# Editing a nanobody against a putative Se/S carrier protein-like domain

The target was a putative Se/S carrier protein-like domain-containing protein from Eubacteriales.

Target sequence: MKNYYILFANYTEGLLLHDLLKANGHKARISPTPRTIQGSVPCGMSLLVKEEDIEGVKACIEENKAVYHDIVETECLIKSDRNKFC

Starting nanobody, numbered sequentially along the chain: QVQLVESGGGLVQAGGSLRLSCAASGRISSDNDMAWFRQAPGKEREFVAAVFSDGDTLYADSVKGRFTISRDNAKNTVFLQMNSLKPEDTAVYYCAADRDGYISYYYDDYDYWGQGTQVTVSS

Predicted complex (target, then binder):
């Protein structure tokens, strides 16, 4: 099952999107960002979205012009080797 | 079958300390991220702190610097060390887990809850 990590330039962007998604009935979870996918992004906060929810989440992001850095698809859950929150 | 059991609550004077424990059993494993919530009378349950399976932590602004969350994976137990307690911290404290082992600061995203432990801070 595929999983999606939404990355942010800063903590405020992550919290704002989490609130927006919740208000619109979309399921997203707070996760420290896996080191393997964080790249050069300075914030270690991400939102984790499951495959079944990602299309609704993307639509909500587009409709509201929400700010994020990237959405990274992974084949499995990553529960270790994650960065600290910013 | 999942069980979460809180303990360590009680009555304490303002400025005092308490340590809460949450023993997890059943399908809850060391891979689950775990959270503490609290509920004051007449209010919704609010997020207090979370500990992730890799040891990272997250705190509500109202408790940051005063509370420390930790876990002992060998005992499948989560702790909340509460220092510099204030009357505003008076609440029933609950530990919580999501079915898939994730964190949200919204209480209605969690599937498993303990029965709660009362913390009362007198002035």
């Amino acid at each position: 099952m595929k999983n999606y990590y939404i990355l942010f330039a800063n903590y405020t962007e992550g919290l704002l999107l989490h609130d927006l998604l919740k208000a619109n009935g979309h399921k997203a979870r707070i996760s420290p960002t896996p080191r393997t996918i964080q790249g050069s992004v300075p914030c270690g906060m991400s939102l984790l979205v499951k495959e079944e929810d990602i299309e609704g989440v993307k639509a909500c992001i587009e409709e509201n012009k929400a700010v994020y850095h990237d959405i990274v698809e992974t084949e499995c859950l990553i529960k270790s080797d994650r960065n600290k929150f910013c | 079958q999942v069980q979460l059991v809180e303990s360590g609550g009680g009555l304490v004077q303002a400025g005092g300390s308490l340590r809460l424990s949450c023993a997890a059993s059943g399908r809850i494993s060391s891979d689950n991220d775990m959270a503490w919530f609290r509920q004051a009378p007449g209010k919704e349950r609010e997020f207090v702190a979370a500990v992730f399976s890799d040891g990272d932590t997250l705190y509500a602004d109202s408790v940051k610097g005063r509370f420390t969350i930790s876990r002992d994976n060998a005992k499948n137990t989560v702790f909340l060390q509460m220092n510099s307690l204030k009357p505003e911290d008076t609440a029933v404290y609950y530990c919580a887990a999501d079915r898939d082992g994730y964190i949200s600061y919204y209480y209605d995203d969690y599937d498993y809850w303990g029965q709660g432990t009362q913390v009362t801070v007198s002035s």

Every structure, gain, loss and neutral effect described here was computed rather than measured.

## CDR1 and CDR2 side chains

In round 1, predicted affinity following D33Q turned out lower. In CDR1, D33 had formed a salt bridge with the target's R82, and the variant had no reliable pose. Glutamine can hydrogen-bond but is uncharged, so losing the ion pair may have mattered.

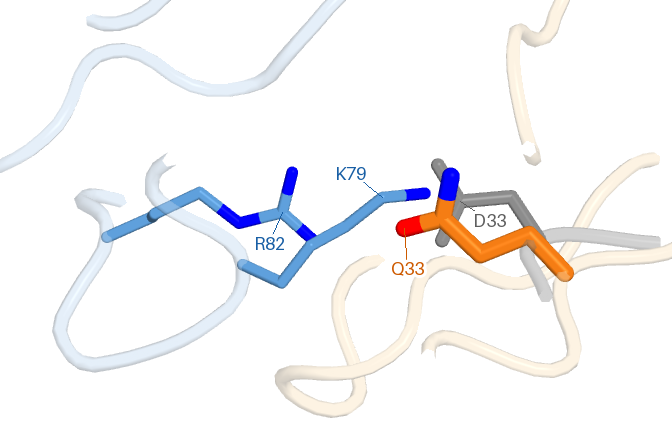
D33Q overlaid on the parent's pose near K79 and R82, with the old side chain gray, the new one orange and target residues blue. In every panel, a dashed line is a polar contact in that particular model; the text goes by what most predictions agree on, which may be fewer bonds.

Round 2 tried L58Y, which seemed to hurt modelled binding. L58, in CDR2, had rested against the target's I30 and F85. The variant could not be placed confidently, but tyrosine's hydroxyl may have suited this nonpolar patch poorly.

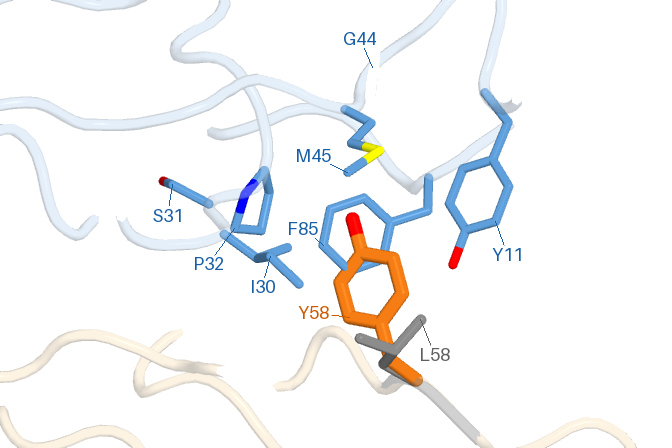
L58Y overlaid on the parent's pose near target Y11, I30 and F85.

## Around the target's R29–P32 strand

For predicted binding, I103S in round 3 was harmful. This CDR3 residue had made a backbone-to-backbone hydrogen bond with the target's I30, and the variant's pose was uncertain. Serine has the same backbone groups, so isoleucine's hydrophobic bulk or preference for an extended conformation may have supported the pairing.

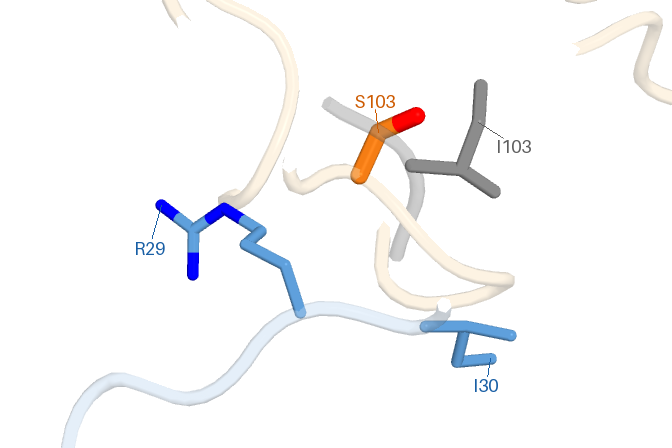
I103S overlaid on the parent's pose beside target R29 and I30.

Round 4 gave mutant Y102G, and computed binding was greatly enhanced. The CDR3 tyrosine had lain against the target's R29, L48, L77 and K79, whereas glycine only grazed R29 and I30. Meanwhile, the binder's F52 gained contact with target S31. Removing the ring may have relieved crowding or let the loop settle against the strand, so a side chain with many neighbours need not be an asset. This design became the parent.

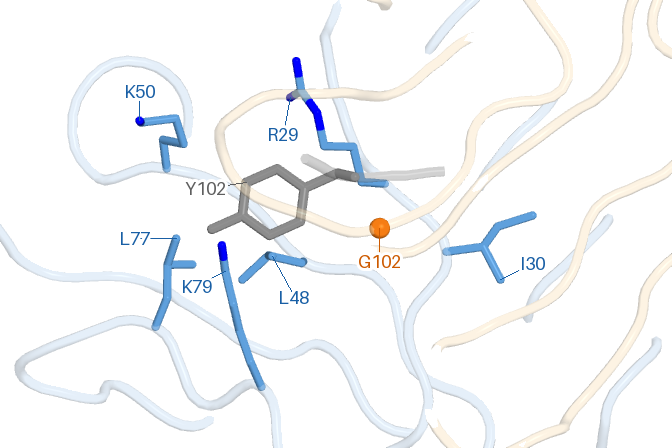
Y102G among target R29, I30, L48, L77 and K79.

When F52H was applied in round 5, the predicted association weakened sharply. F52, in CDR2, had covered the target's I30, S31, P32 and F85, and no dependable pose emerged with histidine. Its smaller, more polar ring was probably a poor match for this largely hydrophobic surface.

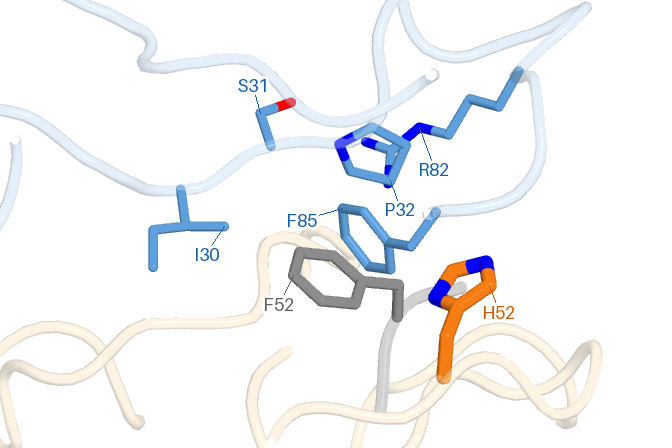
F52H beside target I30, S31, P32 and F85.

Put simply, F52V with I103F in round 6 made the binder stick much less tightly in the model. V52 still reached the target's P32 and F85 but lost I30 and S31. F103 kept the backbone bond to I30 and added packing against I30 and F85. The new ring apparently could not replace the old one, although neither edit was tested alone.

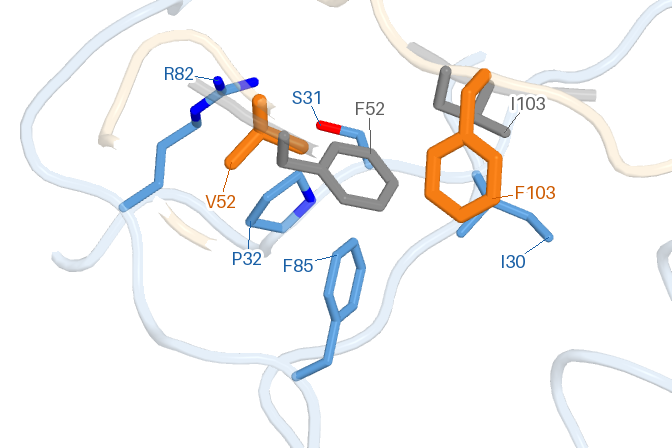
F52V and I103F around target I30, S31, P32 and F85.

## Acidic residues of CDR3 and CDR2

In round 7, computed affinity following D100R turned out much lower. D100, in CDR3, had paired with the target's K50. Arginine found a salt bridge with target D53 but brought positive charge close to K27, R29 and K50, where repulsion probably outweighed that gain. The binder's S53, D56 and L58 also lost contacts.

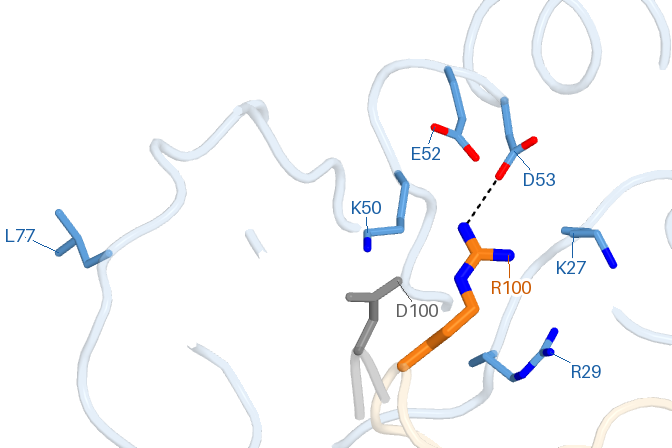
D100R near target K27, R29, K50 and D53.

Round 8 tested D109I, which seemed to hurt predicted binding badly. This CDR3 aspartate had made a salt bridge with the target's K22 and a hydrogen bond to R29 involving the backbone. The variant had no trustworthy pose, plausibly because isoleucine offered these basic residues no counter-charge.

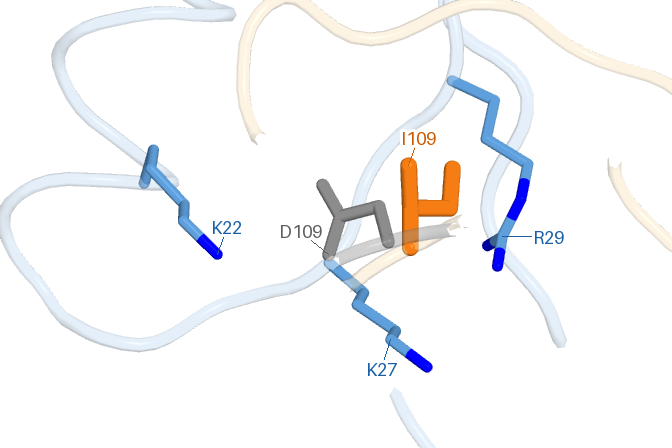
D109I overlaid on the parent's pose near target K22, K27 and R29.

For modelled binding, D56L in round 9 was beneficial. In the parent, this CDR2 aspartate lay against the target's K84 without forming a salt bridge. Leucine kept that contact and added P32 and R82, although the binder's S53 lost its hydrogen bond to R82. Lysine and arginine have nonpolar stems, and leucine probably exploited these along with the proline ring. D56L joined Y102G in the parent.

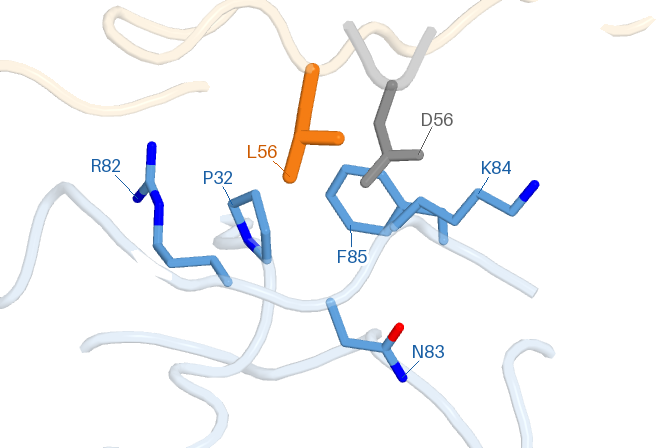
D56L beside target P32, R82 and K84.

## Lightly contacting positions in CDR1 and CDR3

Round 10 gave the double mutant D33G and S104G, and predicted binding was greatly diminished. Position 33 had no persistent target contact in either this parent or the variant. S104, in CDR3, had only brushed the target's H18 and I30, and glycine made no lasting contact. The binder also adopted a different pose. Two new glycines may have loosened the loops, but their effects could not be separated.

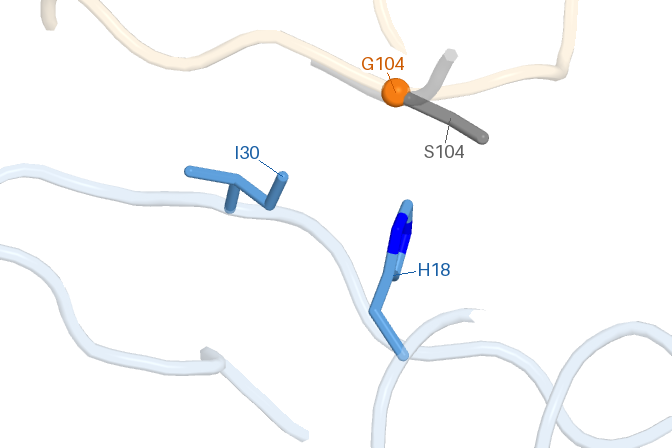
S104G, one of the round's two edits, near target H18 and I30.

When S104N was applied in round 11, the computed association weakened severely. No convincing pose remained, a loss that serine's faint contacts with target H18 and I30 did not explain. Serine may have helped shape CDR3 in a space too tight for asparagine.

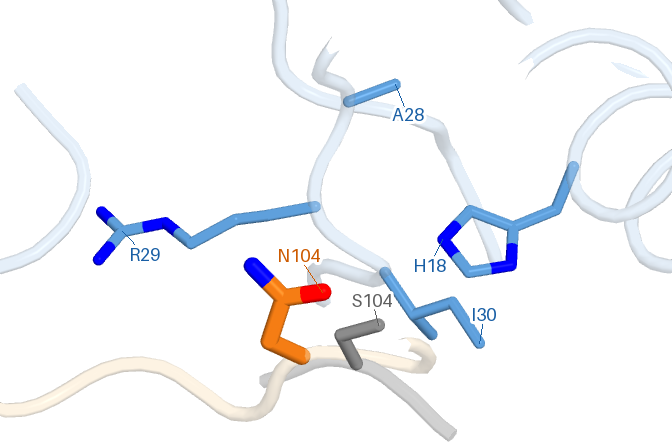
S104N near target H18, A28, R29 and I30.

## The Y11–F85 and P32–K84 patches

Put simply, L58I with D100E in round 12 left the binder predicted to stick about as before. I58 kept leucine's contacts with the target's Y11 and F85 but lost I30. E100 retained the salt bridge to K50 and added one to K27. Both edits conserved side-chain chemistry, and the extra ion pair brought no evident net gain. The parent was kept.

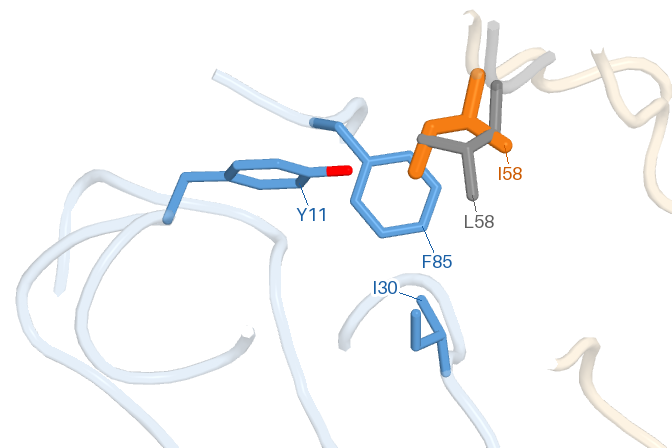
L58I, one of the round's two edits, against target Y11, I30 and F85.

In round 13, modelled affinity following L56Y turned out lower. Tyrosine still touched the target's P32 and K84 but lost leucine's packing against R82, while the binder's S53 regained its hydrogen bond to that arginine. The flat ring probably fitted less well than a compact, branched side chain.

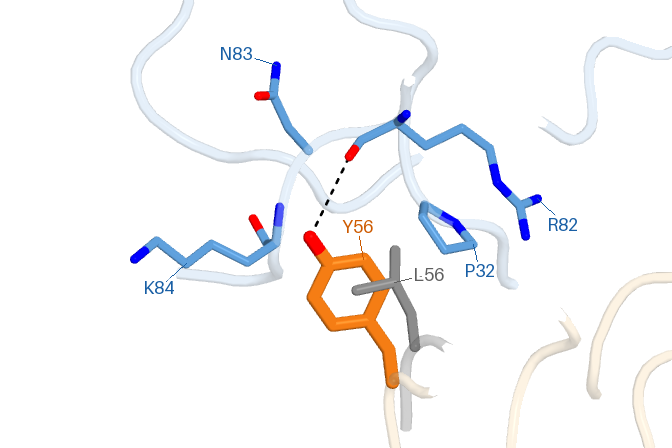
L56Y beside target P32, R82 and K84.

Round 14 combined L58F and D100A, which together seemed neutral for predicted binding and were not carried forward. F58 kept contact with the target's Y11, I30 and F85. A100 gave up the K50 salt bridge and only skimmed R29 and K50. Unless the edits offset each other, that bridge was dispensable, and position 58 could accept a ring lacking tyrosine's hydroxyl, though tyrosine had been tested in a different parent.

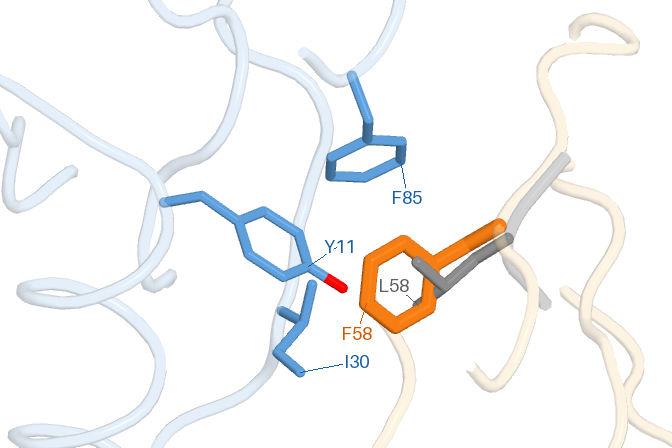
L58F, one of the round's two edits, against target Y11, I30 and F85.

## The target's helix and K79–K84 loop

For computed binding, R99E with Y105F in round 15 was beneficial. Of these CDR3 positions, 99 had no stable target contact before or after. F105 lost tyrosine's hydrogen bond to target Y11, kept its packing against L15 and I30, and exchanged packing on H18 for a backbone hydrogen bond. Elsewhere, the binder's D54 reached K79, D100 paired with R29, and D109 packed against K22.

Glutamate may have complemented the basic target surface from a distance, and phenylalanine may have suited the nonpolar patch, but neither edit could be credited alone. Both entered the parent.

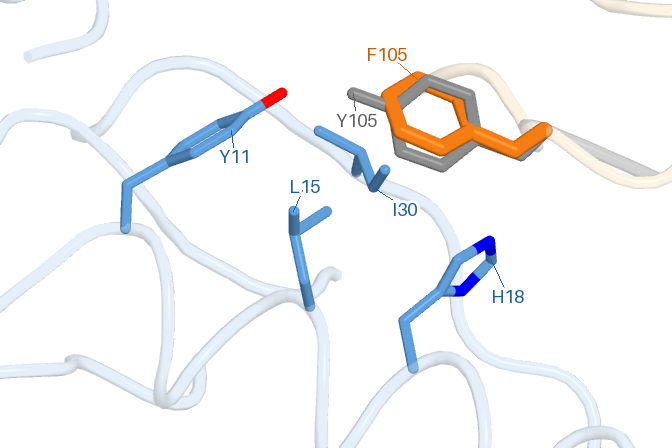
Y105F, one of the round's two edits, among target Y11, L15, H18 and I30.

Round 16 gave mutant L56F, and predicted binding was diminished. Phenylalanine kept the target's P32 and K84 but traded R82 for N83, and the binder's D54 lost contact with K79. Both aromatic replacements had now lost R82, suggesting that ring shape, more than tyrosine's hydroxyl, was the difficulty.

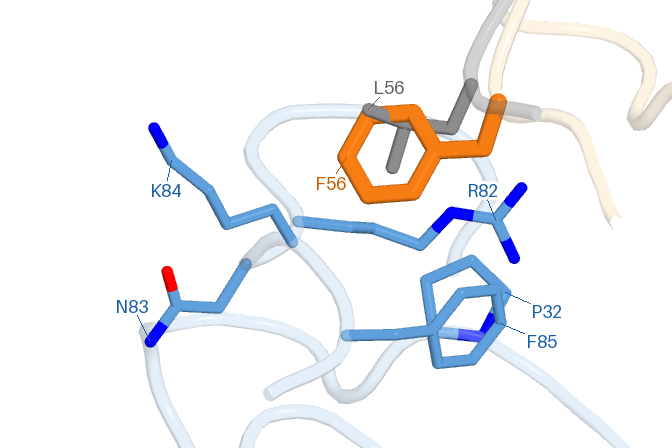
L56F beside target P32, R82, N83 and K84.

When D54I was applied in round 17, the modelled association weakened greatly. The CDR2 aspartate had touched the target's K79 and formed a salt bridge with R82. Isoleucine instead packed against P32, S80 and R82. The binder also lost D31's backbone hydrogen bond to K79, L58's contact with Y11 and D100's bridge to R29. Unlike position 56, this site apparently needed its charge.

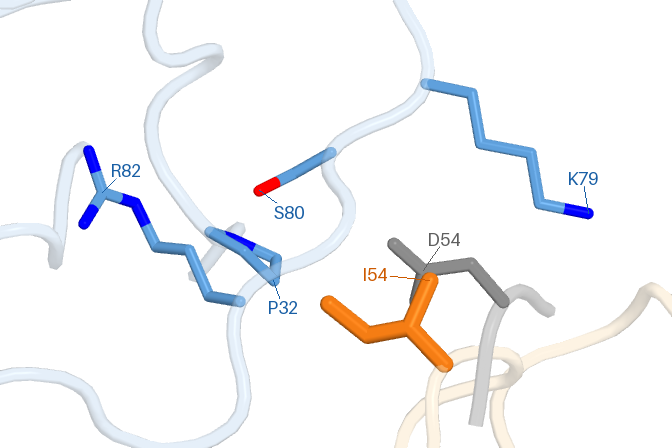
D54I among target P32, K79, S80 and R82.

Put simply, S53D with D108I in round 18 left the binder predicted to stick far less tightly. In CDR2, the new aspartate turned serine's marginal contacts with target K79 and R82 into salt bridges. In CDR3, I108 forfeited a salt bridge with K22 and hardly reached it. The binder's D31 and D54 also lost their K79 contacts, and D109 its packing on K22. The new bridges may have disturbed existing contacts, or the lost bridge may have dominated.

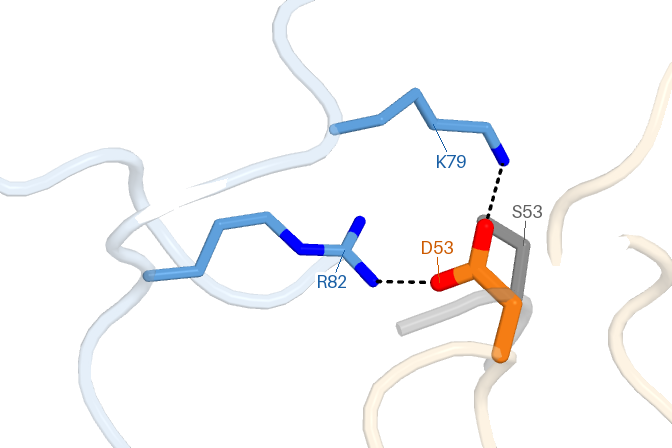
S53D, one of the round's two edits, beside target K79 and R82.

## What the target wants from a binder

The best design came from round 15 and carried D56L, R99E, Y102G and Y105F. Its interface was modelled with confidence, and its predicted binding was far better than that of the starting design.

Final sequence: QVQLVESGGGLVQAGGSLRLSCAASGRISSDNDMAWFRQAPGKEREFVAAVFSDGLTLYADSVKGRFTISRDNAKNTVFLQMNSLKPEDTAVYYCAADEDGGISFYYDDYDYWGQGTQVTVSS

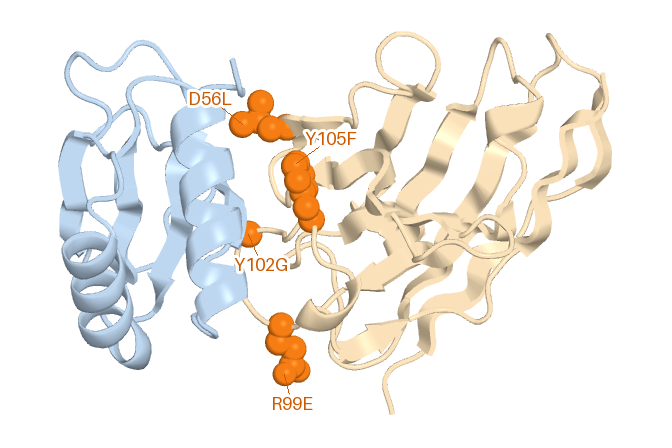
The final complex, with the target pale blue, the binder pale orange and side chains that differ from the start shown as orange spheres.

The predictions favored a hydrophobic centre around the target's I30, P32 and F85. On the binder, this meant phenylalanine at 52, leucine at 56, a nonpolar residue at 58, and isoleucine at 103, whose backbone paired with I30. Glycine was strongly preferred to tyrosine at 102, and serine was best retained at 104. F105, against the target's L15 and I30, was favored in combination with E99.

Around that centre, the predictions favored acidic residues facing basic ones, especially the binder's D54 at target R82 and D109 at K22. D108 also paired with K22, though it was never edited alone. The binder's D31, D98 and Y106 contacted K79, R29 and the helix, respectively, but went untested.

The modelled results argued against positive charge at 100, aromatic rings at 56, polar replacements at 52 or 103, and exchanging the aspartates at 54 or 109 for hydrophobic bulk.